# Mutating a nanobody against a phage terminase small subunit

A lone methionine sits at the end of a helix in this binding site, between a leucine and a lysine. The largely helical site belongs to a P27 family phage terminase small subunit from Burkholderiales, possibly one domain of the full protein. The binder is a 120-residue nanobody.

Target sequence: MKKSDPRPPAHLSAAAKKLWAKLLDDYALDDAAGQLLLQSACEAYDRLQEARRVLDKEGAVVKDRWGQAKPHPAAGIERDARSQMHSALRLMKLAPGDLGGD

Starting nanobody: QVQLQESGGGLVQAGGSLRLSCAASGRTSSINTMAWFRQTPGKEREFVAAINRDGGYTLYADSVKGRLTISRGNAKNTVSLQMNVLKPDDTAVYYCAAQIFRRKRFNSYWGQGTQVTVSS

Backbone model:
Amino acid sequence: MKKSDPRPPAHLSAAAKKLWAKLLDDYALDDAAGQLLLQSACEAYDRLQEARRVLDKEGAVVKDRWGQAKPHPAAGIERDARSQMHSALRLMKLAPGDLGGD
Amino acid sequence: QVQLQESGGGLVQAGGSLRLSCAASGRTSSINTMAWFRQTPGKEREFVAAINRDGGYTLYADSVKGRLTISRGNAKNTVSLQMNVLKPDDTAVYYCAAQIFRRKRFNSYWGQGTQVTVSS
Repeated sequence: MKKSDPRPPAHLSAAAKKLWAKLLDDYALDDAAGQLLLQSACEAYDRLQEARRVLDKEGAVVKDRWGQAKPHPAAGIERDARSQMHSALRLMKLAPGDLGGD
Repeated sequence: QVQLQESGGGLVQAGGSLRLSCAASGRTSSINTMAWFRQTPGKEREFVAAINRDGGYTLYADSVKGRLTISRGNAKNTVSLQMNVLKPDDTAVYYCAAQIFRRKRFNSYWGQGTQVTVSS
């Protein structure tokens, strides 16, 4: 029996706290370094969702001072947060070990 | 059964640079991820940067992005943290960590830490 899983950081959104719990279980992260990487992934998730909300309200395309269409600044934030989340998840993934080797 | 030894800390003026190094010894073939963390007195240890075995994936804390660069040494048993445009808020003990995957479990090993002091 687990006495308790590590608590998600208080500053995470409710949705990010759910992601924390799921990923903690999925990756069996018993180590402090892994849990801190998980925190970074969850923080990136929150930035991603905030960028999505902004884009939903304001549109993905705005005009510059010359009237030319350009991406909303939040599109860059969304891209970067998604990449950071992906990198954190990859860093937590299993190293190549096989069940038949050792 | 992995030992980690940090080096490169010291006193530096704000705006200056330092390069930290961490060398792993012992059973290093199982190391998956190496990372740097830091801690100031009275605060919880915080994540700084991480890099996977091949160097293909890196991750940085927002507070250091663009100023600090993590890299893996040629032998893959070392990790370096290039620290540029240092600020007094970067003052901390910097810890190297190695994440080992063995027997379907992750374990982490820590070095003893190296002090970085940034004066204004």

Structures and outcomes alike are computed, not measured: each change in binding reflects how a structure prediction model scores that variant's interface. Numbering is sequential along each chain, rather than by an antibody scheme. Every mutation is in the nanobody, and each variant is compared with the working design, the best so far.

## p.Gln99Ile

Gln99 lies in CDR3 and has no contacts to assign, since the model cannot reliably place the starting nanobody on the target. The variant is superior by the score and becomes the working design. It now has a defined pose, with Ile99 resting against target Ala33. An alanine methyl group offers an amide nothing to hydrogen-bond with, so a hydrocarbon side chain is probably the better partner.

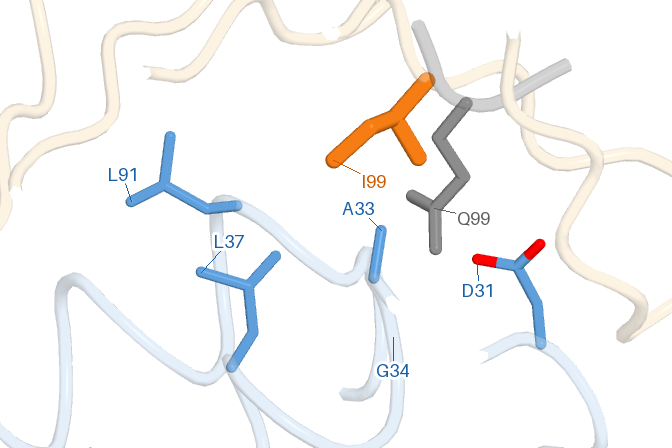
The site of p.Gln99Ile, with the old side chain in gray, the new one in orange, and target residues including Ala33, Gly34 and Leu37 in blue. Here and below, any dashes link polar atoms that lie close in one sampled model; only those that persist from model to model count as bonds in the text.

## p.Ile51Phe + p.Thr58Trp + p.Leu59Ile

In CDR2, Ile51 grazes target Leu91, Thr58 grazes Ser87 and Leu91, and Leu59 packs against Gln84, Ala88 and Leu91. The variant scores below the working design and is dropped.

Phe51 and Trp58 remain marginal to the interface, while Ile59 keeps the leucine's partners and adds target Ser87. Nanobody Arg105 gains target Ala28, but framework Phe47 loses target Ser40. The added aromatic bulk may shift the loop for little return, though no mutation is isolated.

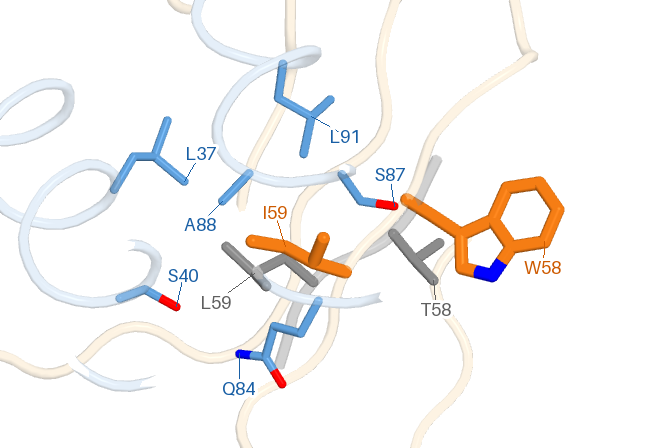
p.Leu59Ile and p.Thr58Trp near target Gln84, Ser87, Ala88 and Leu91.

## p.Leu59Arg + p.Arg103Lys

Leu59 lies against target Gln84, Ala88 and Leu91, while Arg103 in CDR3 has no persistent partner. This variant is less likely to bind, by the model, and is set aside. Its placement becomes uncertain. Putting a charge on a mostly nonpolar patch seems a likelier cause than the conservative change at 103, but the two are not separated.

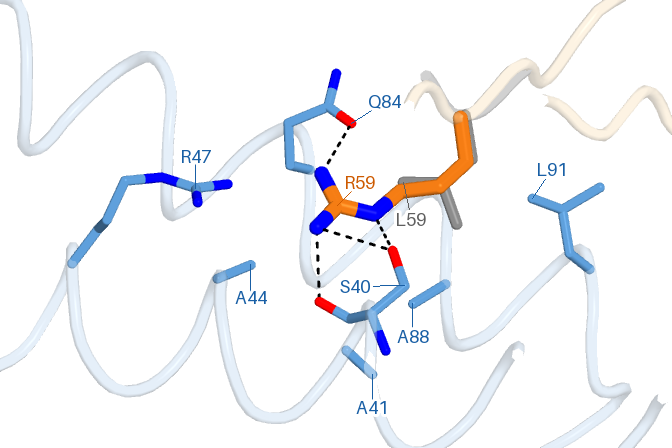
p.Leu59Arg among target Ser40, Arg47, Gln84, Ala88 and Leu91.

## p.Ser108Asp

Ser108 in CDR3 hydrogen-bonds to target Asp31. The predicted effect of the mutation is negative, so serine stays. Asp108 touches target Asp31 and Ala33 and hydrogen-bonds to the Ala33 backbone, but it also brings two negative charges close together. That repulsion probably outweighs the new bond.

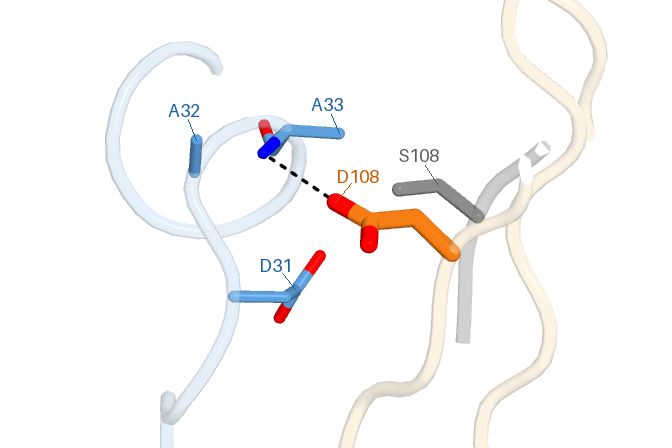
p.Ser108Asp beside target Asp31, Ala32 and Ala33.

## p.Ile99Leu

Ile99 rests on target Ala33. With leucine the score is about level, and the working design keeps isoleucine. Leu99 touches target Leu37 as well as Ala33, suggesting that a medium aliphatic side chain suffices here, wherever it branches.

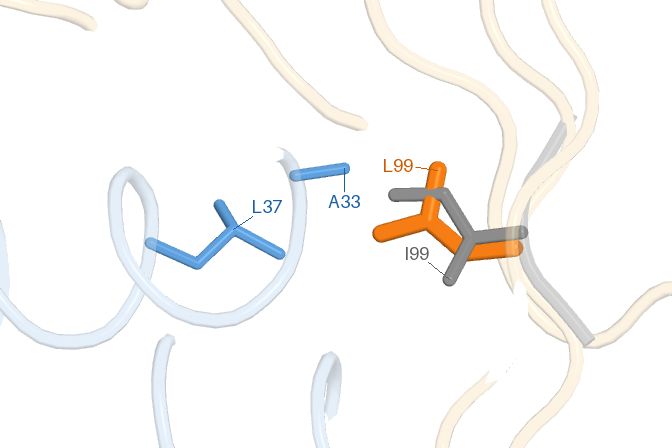
p.Ile99Leu with target Ala33 and Leu37.

## p.Asn52Thr + p.Lys104Ile + p.Phe106Pro

Asn52 in CDR2 brushes target Leu91, and Lys104 in CDR3 brushes Tyr27 and Ala28. Phe106, also in CDR3, packs against target Leu29, Asp31, Gly34 and Met92. The variant is strongly disfavored by the calculation and is discarded.

The model no longer settles on a pose. Proline is the main suspect, since it removes a well-packed ring and constrains the loop backbone, although the other mutations may contribute.

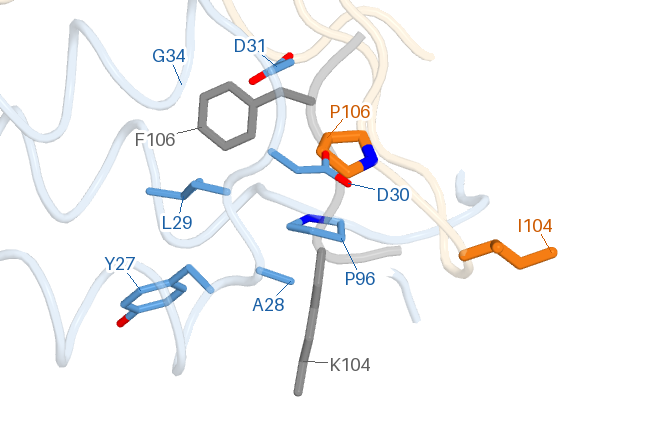
p.Phe106Pro and p.Lys104Ile near target Tyr27, Ala28, Leu29, Asp31 and Gly34.

## p.Phe101Ile

Phe101 in CDR3 lies across target Leu91, Met92 and Lys93. The variant scores above the working design and replaces it.

Ile101 keeps Met92 and Lys93 but gives up Leu91. Elsewhere, nanobody Arg105 meets target Ala28, the Ser108 backbone hydrogen-bonds to target Asp31, and Leu59 loses target Ala88. The smaller side chain may let CDR3 seat more comfortably, even though it touches less itself.

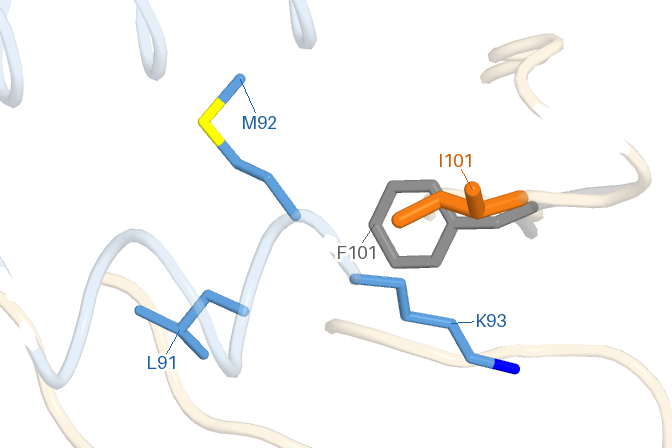
p.Phe101Ile against target Leu91, Met92 and Lys93.

## p.Leu59Phe

Leu59 now contacts target Gln84 and Leu91. Phenylalanine leaves the score essentially unchanged, and leucine is retained.

The ring spans two target helices, reaching Leu37, Ser40, Ala41 and Ala44 on one and Gln84, Ala88 and Leu91 on the other. However, nanobody Ala50 loses target Leu91 and Phe106 loses target Asp31, which may offset the broader packing.

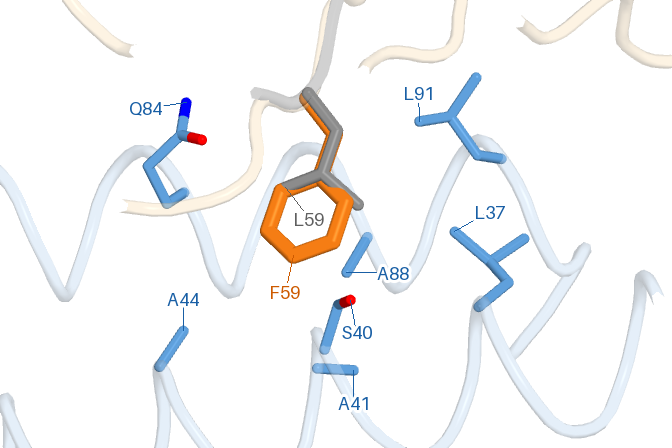
p.Leu59Phe with target Leu37, Ser40, Ala41, Gln84, Ala88 and Leu91.

## p.Tyr57Asn + p.Leu59Ile + p.Ile101Leu

Tyr57 in CDR2 packs against target Ser87 and Arg90, Leu59 against Gln84 and Leu91, and Ile101 against Met92 and Lys93. The variant is far inferior by the score and goes no further.

Asn57 hydrogen-bonds to target Ser87 and touches Leu91, but leaves Arg90. Ile59 adds target Ser87 and Ala88, while Leu101 trades Met92 for Tyr27. The nanobody also loses the Thr58 backbone bond to target Ser87 and the Phe106 contact with target Asp31. With gains and losses so mixed, the contacts do not explain the size of the drop.

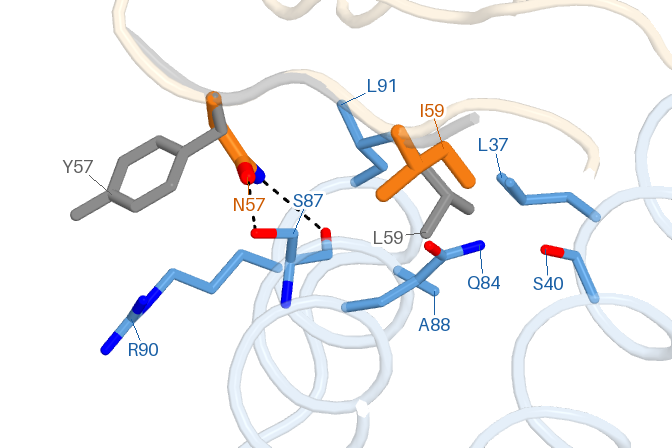
p.Leu59Ile and p.Tyr57Asn near target Gln84, Ser87, Arg90 and Leu91.

## p.Asn32Asp + p.Leu59Phe

Asn32 in CDR1 touches target Lys93, and Leu59 touches Gln84 and Leu91. This variant is more likely to bind, by the model, and both mutations are carried forward.

Asp32 forms a salt bridge with target Lys93, and Phe59 again spans both helices. Framework Arg45 gains target Leu36, while Ala50 loses target Leu91. Because p.Leu59Phe alone is neutral on the same background, the charge pair is the likely source of the gain, perhaps with help from the ring.

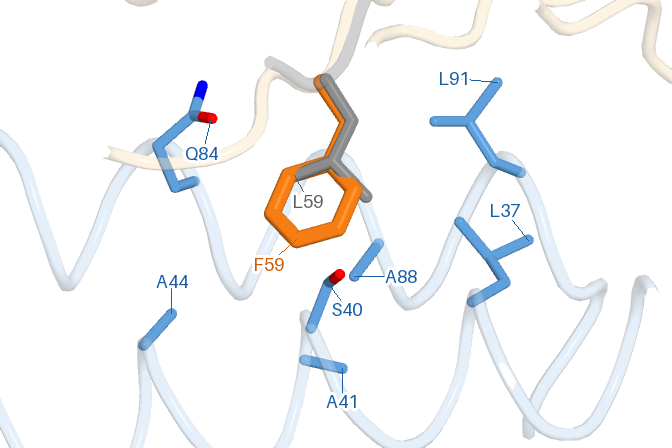
p.Leu59Phe amid target Leu37, Ala41, Ala44, Gln84, Ala88 and Leu91.

## p.Phe59Ser

Phe59 covers the target from Leu37, Ser40, Ala41 and Ala44 across to Gln84, Ala88 and Leu91. Serine is disfavored by the calculation, so the ring stays. Ser59 offers only a hydrogen bond to target Gln84, and nanobody Ala50 regains target Leu91. Neither seems to repay leaving the nonpolar patch uncovered.

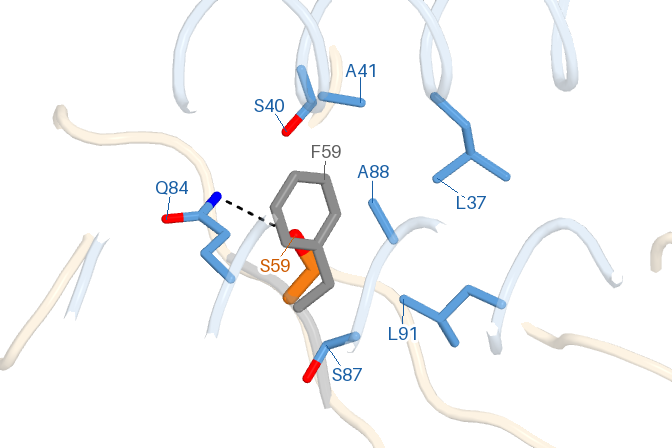
p.Phe59Ser facing target Leu37, Gln84, Ala88 and Leu91.

## p.Phe59Arg + p.Asn107Arg

Phe59 bridges the two target helices, whereas Asn107 in CDR3 only skims target Asp31. The predicted effect is negative, and neither mutation is kept.

Arg59 hydrogen-bonds to target Ser40 and Gln84 and touches Ala88, but loses Leu37, Ala41, Ala44 and Leu91. Arg107 forms no salt bridge with target Asp31. As with serine, polar bonds at 59 appear a poor trade for hydrophobic packing, though the change at 107 may share the cost.

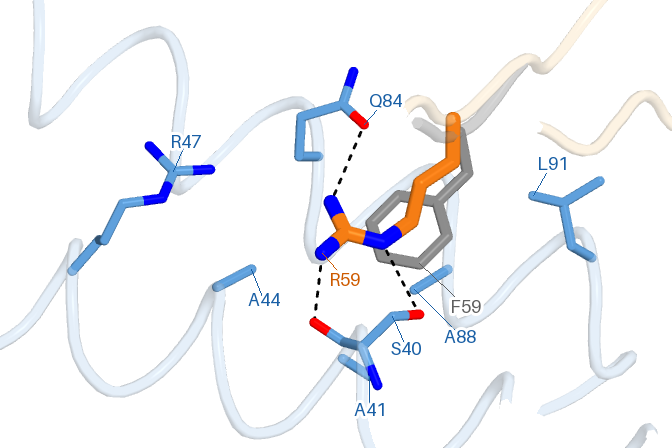
p.Phe59Arg near target Ser40, Arg47, Gln84 and Ala88.

## p.Gly56Glu + p.Phe106Tyr + p.Asn107His

Gly56 in CDR2 makes no lasting contact, Phe106 packs against target Leu29, Asp31, Gly34 and Met92, and Asn107 skims Asp31. The variant is favored by the calculation and becomes the working design.

Tyr106 preserves the ring's packing and adds a hydrogen bond to the target Met92 backbone. Glu56 stays off the target, His107 remains peripheral, and nanobody Tyr57 gains target Leu91. The tyrosine hydroxyl is a plausible explanation, but it is not tested alone.

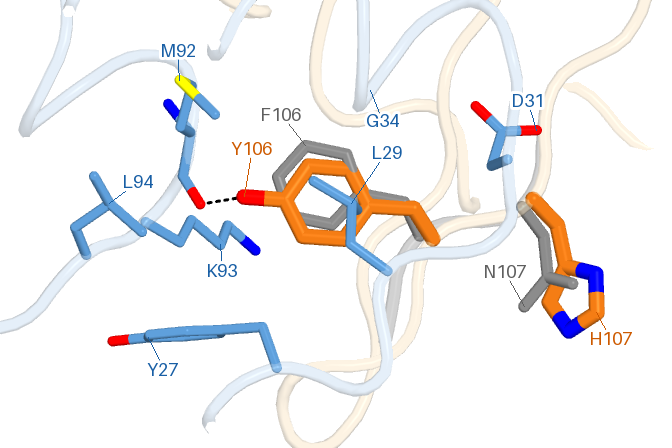
p.Phe106Tyr and p.Asn107His with target Leu29, Asp31, Gly34 and Met92.

## p.Ala50Leu + p.Thr58Tyr + p.Ile99Trp

Ala50 in CDR2 lightly touches target Leu37 and Leu91, the Thr58 backbone bonds to Ser87, and Ile99 rests on Ala33. The variant scores far below the working design and is dropped. No reliable pose remains. Every mutation adds bulk, so crowding is a reasonable inference, though its location is unresolved.

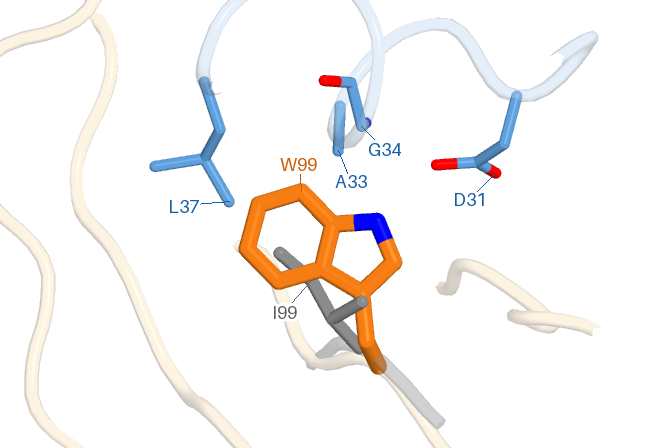
p.Ile99Trp, laid onto the earlier design's pose, near target Ala33, Gly34 and Leu37.

## p.Tyr57Thr + p.Tyr106Lys

Tyr57 packs against target His86, Ser87, Arg90 and Leu91. Tyr106 contacts target Leu29, Asp31 and Gly34 and both touches and hydrogen-bonds to Met92. The variant is much less likely to bind, by the model, and both tyrosines stay.

Thr57 retains only Ser87 and Leu91. Lys106 keeps Leu29 and Met92, including the backbone bond, but loses Asp31 and Gly34. The backbone bonds from nanobody Thr58 and Ser108 also disappear. Removing both rings may loosen CDR2 and CDR3 together, and the Met92 bond does not appear enough to compensate.

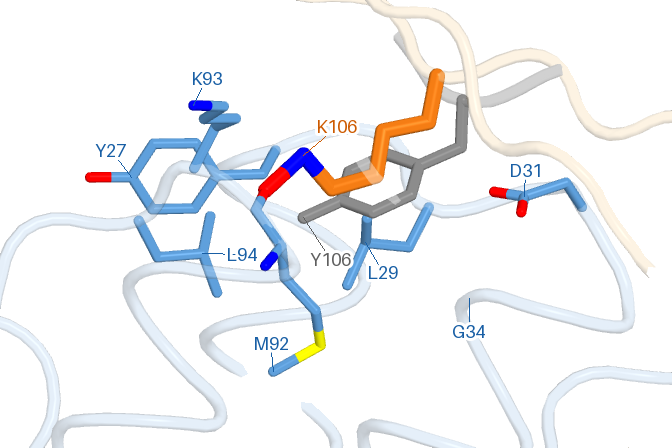
p.Tyr106Lys beside target Leu29, Asp31, Gly34 and Met92.

## p.Tyr57Gln + p.Thr58Leu

Tyr57 lies along target His86, Ser87, Arg90 and Leu91, and Thr58 bonds to Ser87 through its backbone. The predicted effect is roughly neutral, leaving the working design as it is.

Gln57 hydrogen-bonds to target Ser87 and still reaches Arg90 and Leu91, while the Leu58 backbone bonds to Gln84 and Ser87. Nanobody Thr33 and Asn52 both pack against target Leu91. A ring at 57 thus seems dispensable in this pairing, perhaps because glutamine, unlike asparagine or threonine, is long enough to reach Arg90.

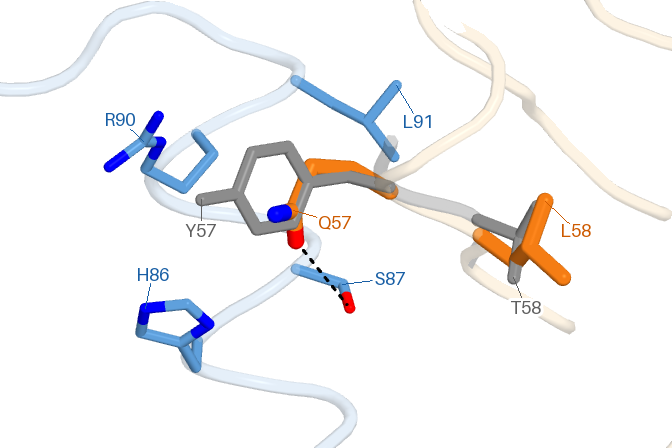
p.Tyr57Gln and p.Thr58Leu along target His86, Ser87, Arg90 and Leu91.

## p.Arg105Trp

Arg105 in CDR3 grazes target Ala28 and Asp30. The variant scores about the same and is not adopted. Trp105 finds no stable partner. Nanobody Thr33 and Asn52 pack against target Leu91, while Tyr106 loses target Gly34. Position 105 probably lies too near the rim to matter much.

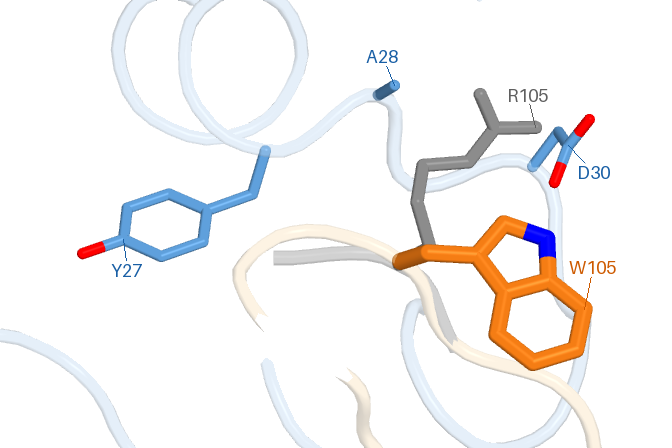
p.Arg105Trp near target Tyr27, Ala28 and Asp30.

## The resulting design

The best design carries p.Asn32Asp + p.Gly56Glu + p.Leu59Phe + p.Gln99Ile + p.Phe101Ile + p.Phe106Tyr + p.Asn107His. It scores far above the start and has a confidently predicted interface.

Final nanobody: QVQLQESGGGLVQAGGSLRLSCAASGRTSSIDTMAWFRQTPGKEREFVAAINRDGEYTFYADSVKGRLTISRGNAKNTVSLQMNVLKPDDTAVYYCAAIIIRRKRYHSYWGQGTQVTVSS

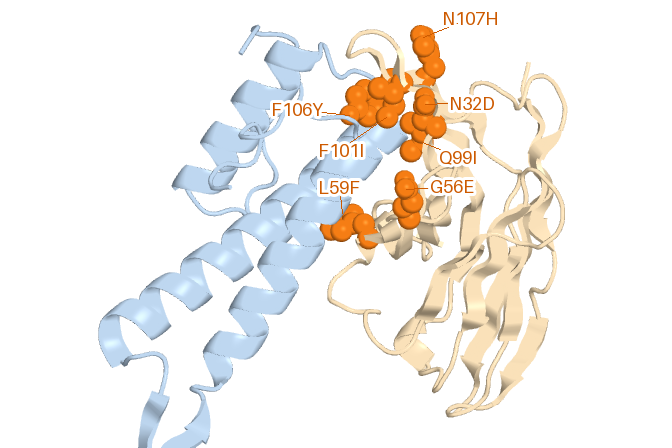
The whole final complex, with the target in pale blue, the nanobody in pale orange, and side chains that differ from the start as orange spheres.

## What this target wants from a binder

The predictions favor nonpolar cover across the target's helices. Nanobody position 59 suits phenylalanine or leucine, facing the patch around target Ala88 and Leu91. Position 99 suits isoleucine or leucine against target Ala33, and 101 does better with isoleucine than phenylalanine beside target Met92. An aromatic ring at 106 fits between target Leu29 and Met92, with tyrosine adding a backbone bond. Framework Phe37, Arg45, Phe47 and Trp110 extend the packing over target Ala32, Ala33, Leu36, Leu37 and Ser40, although none is varied here.

Around this core, the calculation favors matched polar partners: aspartate at 32 for target Lys93, serine at 108 for target Asp31, and a long side chain at 57 reaching target Arg90. The nanobody backbone at 58 and 60 bonds to target Ser87 and Gln84, respectively.

The predictions argue against a negative charge at 108 and a small polar residue at 59. On the weaker evidence of combined mutations, they also disfavor arginine at 59, short side chains at 57, loss of the ring at 106, and enlarging 50, 58 and 99 together.